# Reading the interface between a minibinder and LSm6

The binder covered two neighbouring surfaces of the U6 snRNA-associated Sm-like protein LSm6 from Colletotrichum. One was the edge of a strand near the target's C-terminus, which offered backbone hydrogen bonds. The other was a largely hydrophobic patch running from a helix near the N-terminus across the adjoining strands.

Target sequence: MENGNISQGEGKDPSSFLSDIIGNPVTVKLNSGVVYKGELQSVDGYMNIALEKTEEYVNGVKRRAYGDAFVRGNNVMYISADS

Starting binder, 65 residues: SRLILKYLRIEQEPDGLWRFEARFRIEGDPEIYDEVVEGLESFQEAFREFLEIAERAVEWWRRQQ

This is the structural model for those sequences.
């Protein structure tokens, strides 16, 4: 059995290459219209996203700064990174 | 081999389907990879597909060395 296979027969664990994209600044827009800007900290097997050094924006206006934020994949409208 | 992400966008389109566009390099490989996939059914599927494409590119490059 390979380390990256799921025992249920669907989906792999995020690949070892996920570590290469961790730390990148990303923007995540939620279905609610809220936007988070932060650094990618982790992505789990359900594609839920952890961010760090995160700022929250509503209608383009910064509302607050967080340390860590957790975003469920089902709530994502988009994620982007540009370096 | 290290993957270097230059661009990523994973988004839902007005019709409800998902797409991604990714641009990345692999350390040591002079090629820039530019991948676009459309018609996906969820955020999770789109993100997973991106990771799988990136993994395949890195594995192929490794075999050429």
């Amino acid at each position: 059995m390979e380390n990256g296979n799921i025992s249920q027969g669907e989906g792999k664990d995020p690949s070892s290459f996920l570590s290469d994209i961790i730390g990148n600044p990303v923007t995540v827009k939620l279905n609610s219209g809220v936007v988070y800007k932060g650094e990618l900290q982790s992505v789990d097997g359900y594609m839920n996203i952890a961010l760090e050094k995160t700022e929250e924006y509503v209608n383009g206006v910064k509302r607050r700064a967080y340390g860590d934020a957790f975003v469920r994949g089902n709530n994502v409208m988009y994620i982007s990174a540009d370096s | 081999s290290r993957l270097i992400l230059k661009y990523l966008r994973i988004e839902q389109e007005p019709d409800g389907l998902w797409r991604f566009e990714a641009r990345f390099r692999i350390e040591g490989d002079p090629e820039i990879y530019d991948e676009v996939v459309e018609g996906l059914e969820s955020f999770q599927e789109a993100f997973r597909e991106f990771l799988e494409i990136a993994e395949r590119a890195v594995e192929w490059w490794r075999r050429q060395q």

All structures and binding effects described here were computed, and only experiments could confirm them.

In the starting model, the binder's first strand paired with the target's edge, its Lys6, Leu8, Ile10 and Gln12 making backbone hydrogen bonds to target Ser83, Ala81, Ile79 and Met77, respectively. The binder's helix laid Phe43 and Phe47 around target Met47 and continued past target Pro14 and Phe17. Each candidate was built from, and compared with, the working design, meaning the best one up to that point.

## 1. R9H, F43L and R48M

In a word, the prediction for R9H, F43L and R48M together was "better". On the binder's strand, His9 kept the arginine's packing against target Tyr78 and Ser80 and added a hydrogen bond to that serine. On its helix, Leu43 still met target Met47, Gly73 and Val76, though it no longer reached Ile49 or Ile79.

Binder Arg48 had touched target Met47 and bonded to the backbone of Gly45, whereas the methionine only grazed target Pro14. Elsewhere, the binder gained packing on target Leu18 and Ile21 and lost a hydrogen bond to Asn74. Improved hydrophobic fit may have outweighed the losses, but no single substitution could be credited. All three entered the working design.

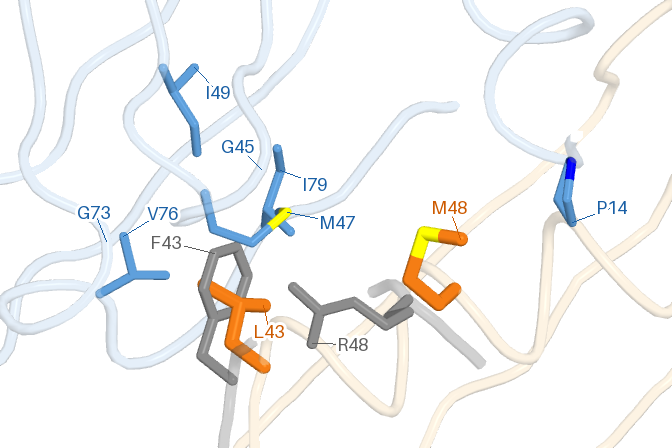
F43L and R48M, with old side chains in gray, new ones in orange, and target residues including Pro14, Met47, Gly73 and Val76 in blue. In every panel, a dashed line is a polar contact in that particular model; some don't hold up in repeat predictions, and the text doesn't count them.

## 2. Q44A, L51W and E55M

Under Q44A, L51W and E55M, predicted binding was severely impaired. All three lay on the binder's helix. Ala44 kept contact with target Met47 but lost the glutamine's packing on target Tyr46 and its hydrogen bond to that residue's backbone. Binder Trp51 reached target Phe17 as well as Pro14, while binder Met55 gave up the glutamate's contacts with target Lys12 and Phe17.

Other binder contacts with target Ile21 and Phe17 also disappeared. The bulky indole may have displaced its neighbours, although the lost polar side chains could equally have been responsible. The candidate was dropped.

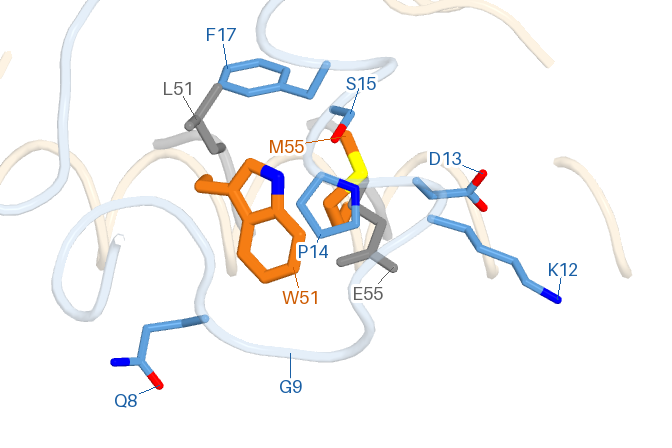
L51W and E55M beside target residues including Lys12, Pro14 and Phe17.

## 3. A57R

The takeaway for A57R was that computed binding improved. Neither alanine nor arginine at this position on the binder's helix made steady contact with the target, so the contacts did not explain the gain. Arginine generally suits an exposed helix, and an indirect effect was possible. The substitution was carried forward.

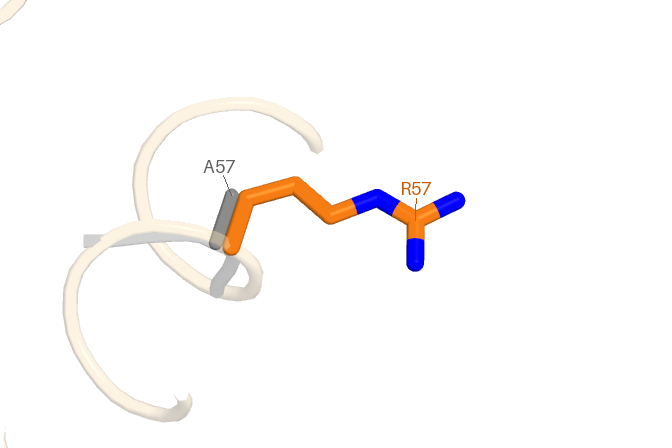
A57R on the binder, with no target residue near enough to be drawn.

## 4. K6R

For K6R, relative to the working design, modelled binding persisted essentially unchanged. Both residues made the same backbone hydrogen bond from the binder's strand to target Ser83, an interaction that should care little which long, basic side chain is attached. A new bond from binder Gln44 to the backbone of target Gly45 brought no evident benefit, and the lysine stayed.

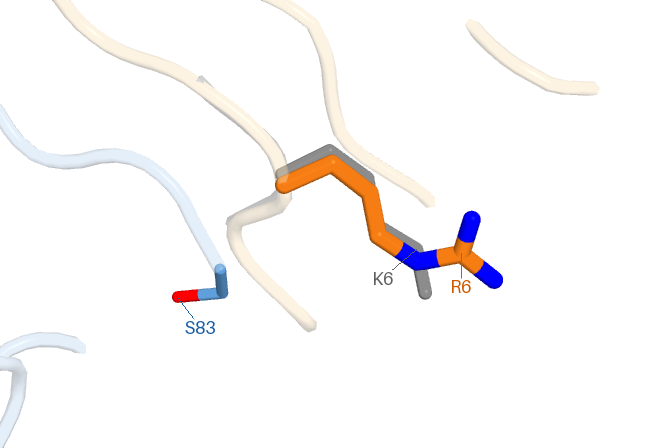
K6R next to target Ser83.

## 5. S1P

Against the target, the S1P variant was predicted to perform on par with the working design. The binder's first residue sat in a loop and only brushed target Phe17, whether as serine or proline. There was apparently little to gain or lose so far out on the rim, and the serine was retained.

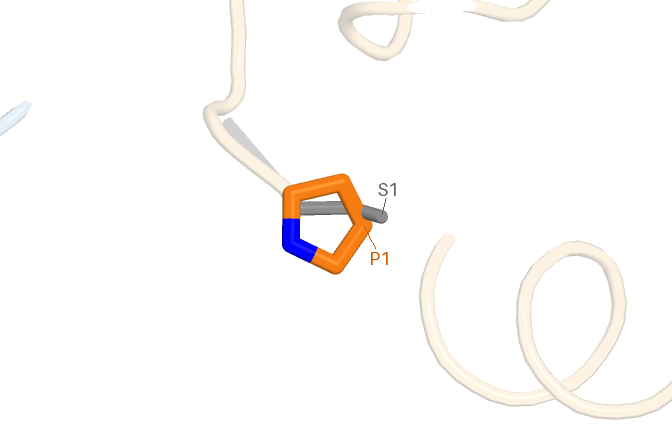
S1P on the binder, with no target residue close enough to appear.

## 6. V58A

Summed up in a word, the computed result for V58A was "better". Alanine still packed against target Phe17, and binder Ala54, a helical turn earlier, now did so too. Binder Phe47 gained contact with target Ile21 while losing Val43, and binder Leu51 and Glu55 lost their packing on target Pro14 and Phe17, respectively.

Alanine is smaller than the branched valine and more at home in a helix, so it may have let the binder settle more comfortably around the target's aromatic ring. It joined the working design.

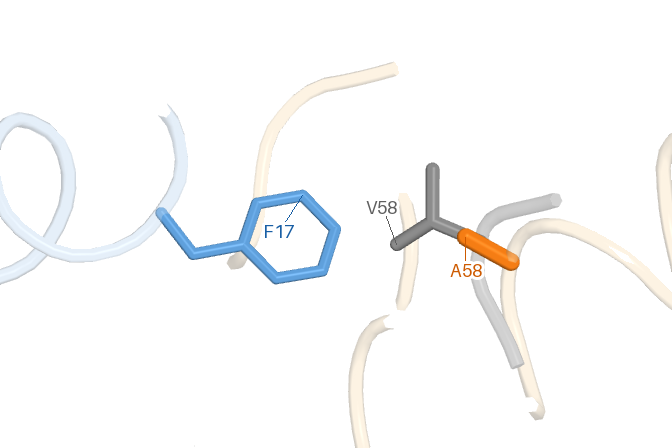
V58A beside target Phe17.

## 7. H9V

With H9V, modelled binding to the target was greatly impaired. Histidine had reached from the binder's strand to both Tyr78 and Ser80 of the target, while valine touched only Tyr78. Nearby, binder Tyr7 lost its packing on target Asp82, and binder Ile10 on target Ile79.

New contacts from binder Leu5 to target Ala81 and from binder Leu43 to target Ile79 did not compensate. Valine usually suits strands, but here it seemed to unsettle side-chain packing along the paired edge. The histidine was kept.

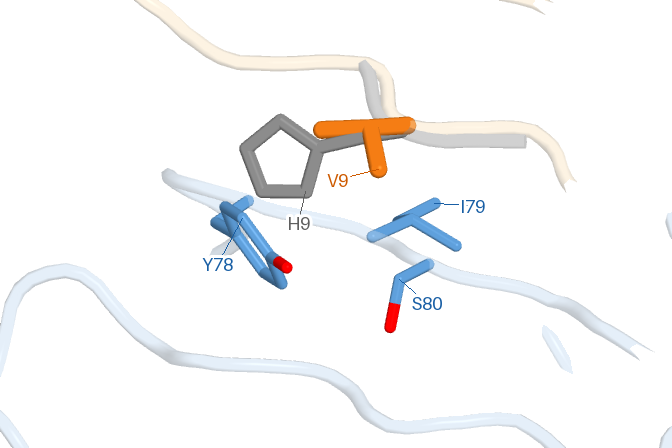
H9V opposite target Tyr78, Ile79 and Ser80.

## 8. L3E

The message from L3E was that predicted binding deteriorated. Early in the binder's strand, Leu3 had rested against target Phe17, Asp20 and Ile21, with its backbone hydrogen-bonded to Asp20. Glutamate kept the Phe17 contact and bonded to target Ser16, but lost the rest. Binder Leu51 and Ala58 also came off target Phe17.

A negative charge would plausibly be unwelcome between an aspartate and hydrophobic side chains. The substitution was discarded.

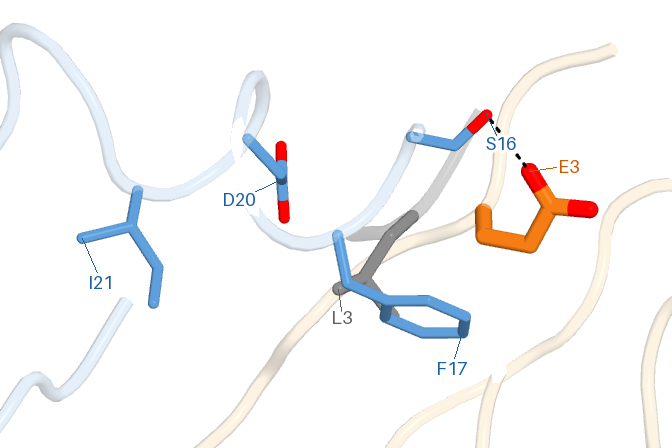
L3E among target Ser16, Phe17, Asp20 and Ile21.

## 9. L3F, Y7E and L8Y

For L3F, Y7E and L8Y, expected binding fell far below that of the working design. The original strand residues had all engaged the target: Leu3 around target Asp20, Tyr7 against target Asp82, and Leu8 through the backbone of target Ala81.

The altered binder could not be placed reliably, leaving no new contacts to interpret. Repulsion between binder Glu7 and target Asp82 was one possibility, inseparable from the effects of the two new rings. None of the substitutions was kept.

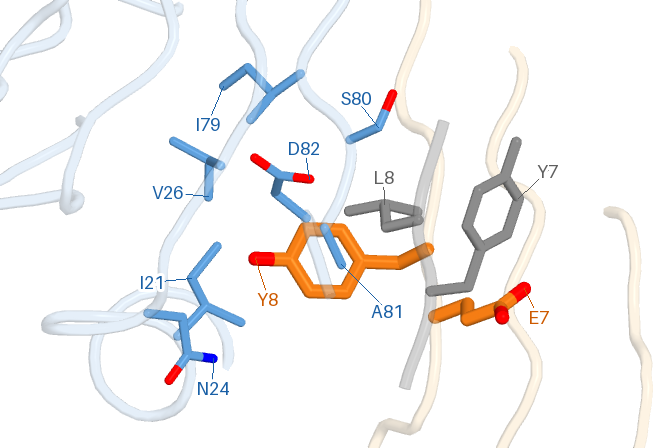
L8Y and Y7E with target residues including Ile21, Ile79, Ala81 and Asp82.

## 10. L8F

The L8F variant performed about as well as the working design in the predictions. Phenylalanine preserved the strand's backbone bond to target Ala81 and added packing against target Ile79, Ser80 and Ala81. There was evidently room for a ring, yet extra contact did not amount to a better design. Leucine remained.

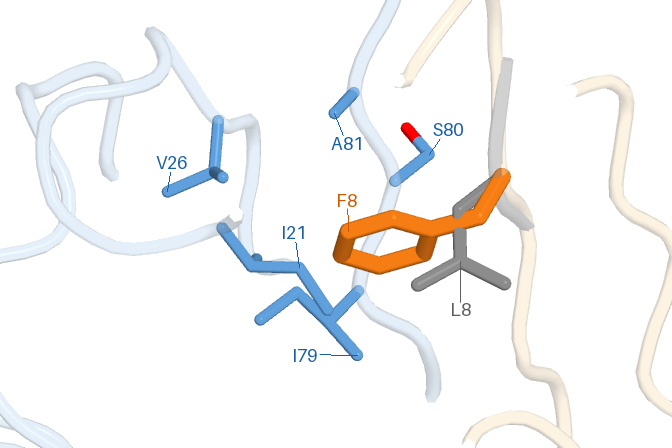
L8F near target Ile21, Val26, Ile79, Ser80 and Ala81.

## 11. L3G

A one-word summary of the prediction for L3G would be "neutral". Glycine gave up the leucine's packing on target Phe17, Asp20 and Ile21 but preserved the backbone hydrogen bond to Asp20. Binder Arg2 added its own backbone bond to that aspartate, and binder Gln44 bonded to target Asn3. Binder Phe24 met target Phe17 as binder Ala58 left it.

Since the side chain could be removed, the earlier setback with glutamate probably reflected its charge or the lost backbone bond more than the missing leucine. The working design was left as it was.

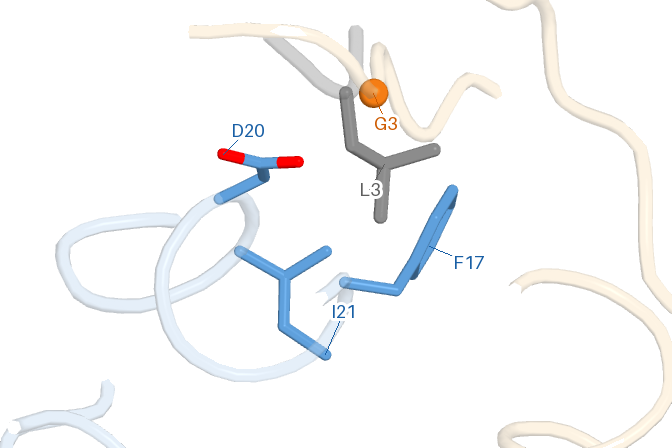
L3G beside target Phe17, Asp20 and Ile21.

## 12. L51A

Computed binding under L51A was impaired. Leucine had extended from the binder's helix onto target Phe17, whereas alanine touched target Pro14 instead. Binder Phe47 gained contact with target Ile79, but binder Leu5 lost its backbone hydrogen bond to target Ser83. A methyl group was probably too short to cover this part of the hydrophobic patch, and the leucine was retained.

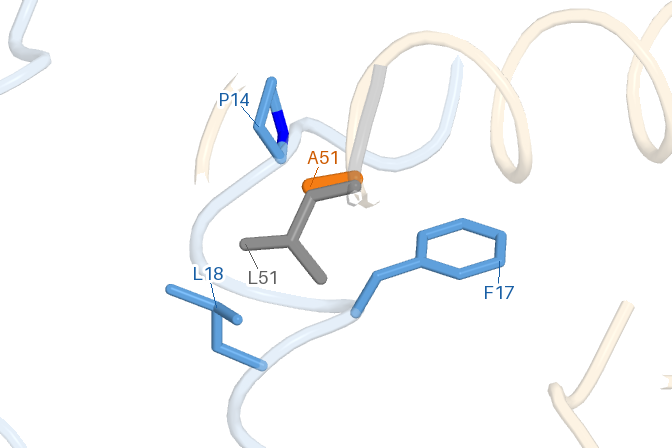
L51A facing target Pro14, Phe17 and Leu18.

## 13. L8M, I10Y and A54G

The upshot of L8M, I10Y and A54G was that predicted binding deteriorated sharply. Binder Leu8 and Ile10 had paired with the backbone of target Ala81 and Ile79, the isoleucines also packing together, while binder Ala54 had touched target Phe17.

No trustworthy arrangement of the new complex emerged. Tyrosine might have crowded the strand pairing, and glycine might have loosened the helix, but the cause remained unresolved. The candidate was set aside.

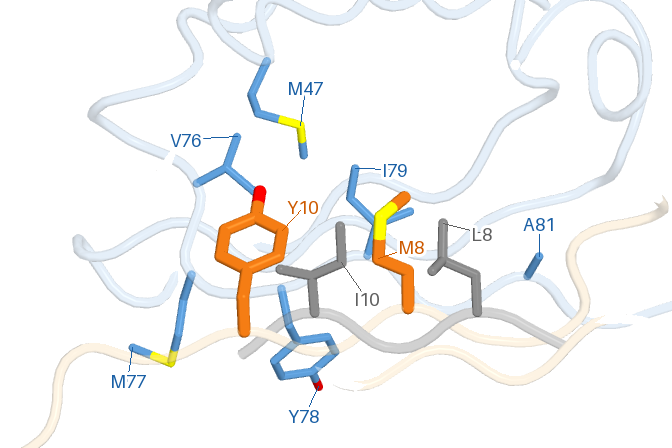
I10Y and L8M with target residues including Met47, Val76, Ile79 and Ala81.

## 14. H9Y

For H9Y, relative to the working design, modelled binding declined steeply. Tyrosine packed on target Tyr78 and Ser80 just as histidine had, so its own contacts did not explain the decline. However, binder Ile10 lost its packing on target Ile79 while binder Leu43 gained it, the same exchange seen with valine.

Both a smaller and a larger replacement thus appeared to disturb the neighbouring strand packing, suggesting that histidine's compact, polar ring fitted particularly well. It stayed in place.

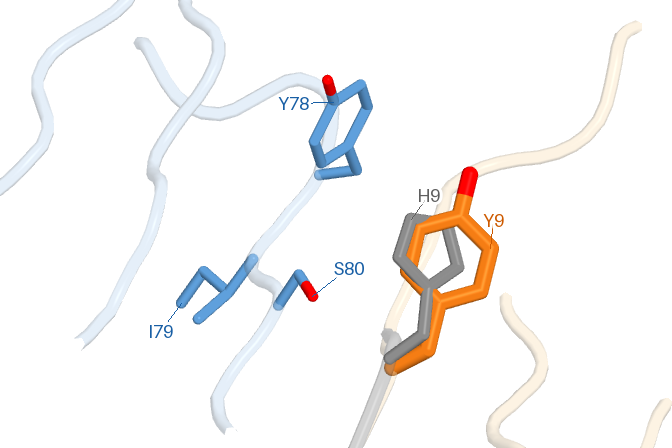
H9Y opposite target Tyr78, Ile79 and Ser80.

## 15. R2G, E11D and L51I

Against the target, the variant carrying R2G, E11D and L51I was predicted to perform worse than the working design. In the binder's opening loop, glycine reduced the arginine's packing on target Asp20 to a glancing touch. On the strand, Asp11 skimmed target Met77 and Tyr78 much as glutamate had. On the helix, Ile51 only brushed target Phe17 and its neighbours.

Binder Glu55 gained contacts with target Ser15 and Phe17, but binder Gln12 lost its backbone pairing with target Met77. Looser packing at position 51 would agree with the alanine result, though it was not isolated here. Nothing was carried forward.

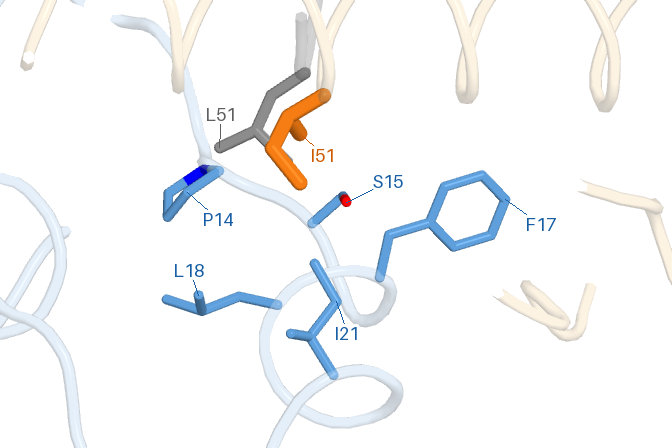
L51I among target Pro14, Ser15, Phe17, Leu18 and Ile21.

## 16. E55P

In a word, the computed outcome of E55P was "worse". Glutamate had made only marginal contact with target Asp13 and Phe17, and proline packed on Phe17 directly. Yet binder Ala58 left that ring and binder Ile10 left target Ile79, despite other binder residues gaining contact with target Pro14, Val43 and Ile79.

Proline lacks the amide hydrogen that a helical hydrogen bond needs, so distortion of the binder's helix was a likely cause. The glutamate was kept.

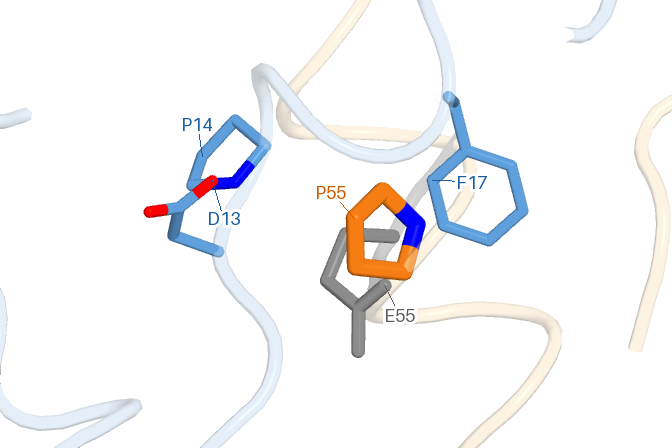
E55P beside target Asp13, Pro14 and Phe17.

## What the target wanted from a binder

The best design overall was candidate 6, carrying R9H, F43L, R48M, A57R and V58A. It was predicted to bind far better than the starting design, with a confidently modelled interface.

Final sequence: SRLILKYLHIEQEPDGLWRFEARFRIEGDPEIYDEVVEGLESLQEAFMEFLEIAERRAEWWRRQQ

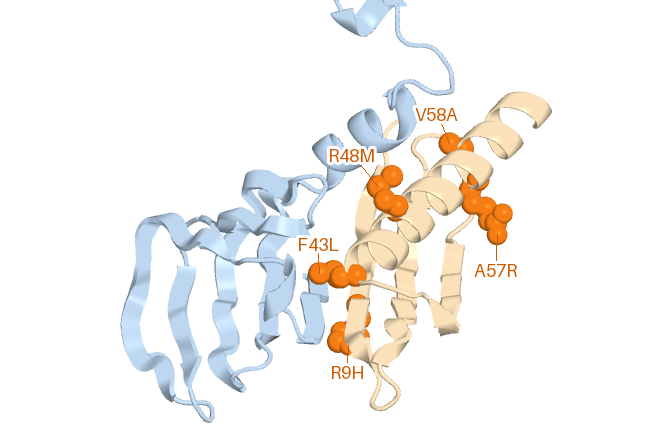
The whole final complex, with the target in pale blue, the binder in pale orange and side chains that differ from the start as orange spheres.

The predictions favored an intact backbone pairing between binder positions 6, 8, 10 and 12 and the target's edge from Met77 to Ser83. Along it, they preferred histidine at 9, across from target Tyr78 and Ser80, with binder Ile10 packed on target Ile79. Position 8 accepted leucine or phenylalanine, and position 6 lysine or arginine. Position 3 accepted leucine or glycine, both of which kept the backbone bond to target Asp20.

On the binder's helix, the favored design placed hydrophobic Leu43 and Phe47 around target Met47, with Gln44 bonding to the backbone of target Tyr46. Target Phe17 was best served by leucine at 51 and small alanines at 54 and 58, while arginine at 57 helped without steady contact. The predictions argued against valine or tyrosine at 9, glutamate at 3, alanine at 51 and proline at 55.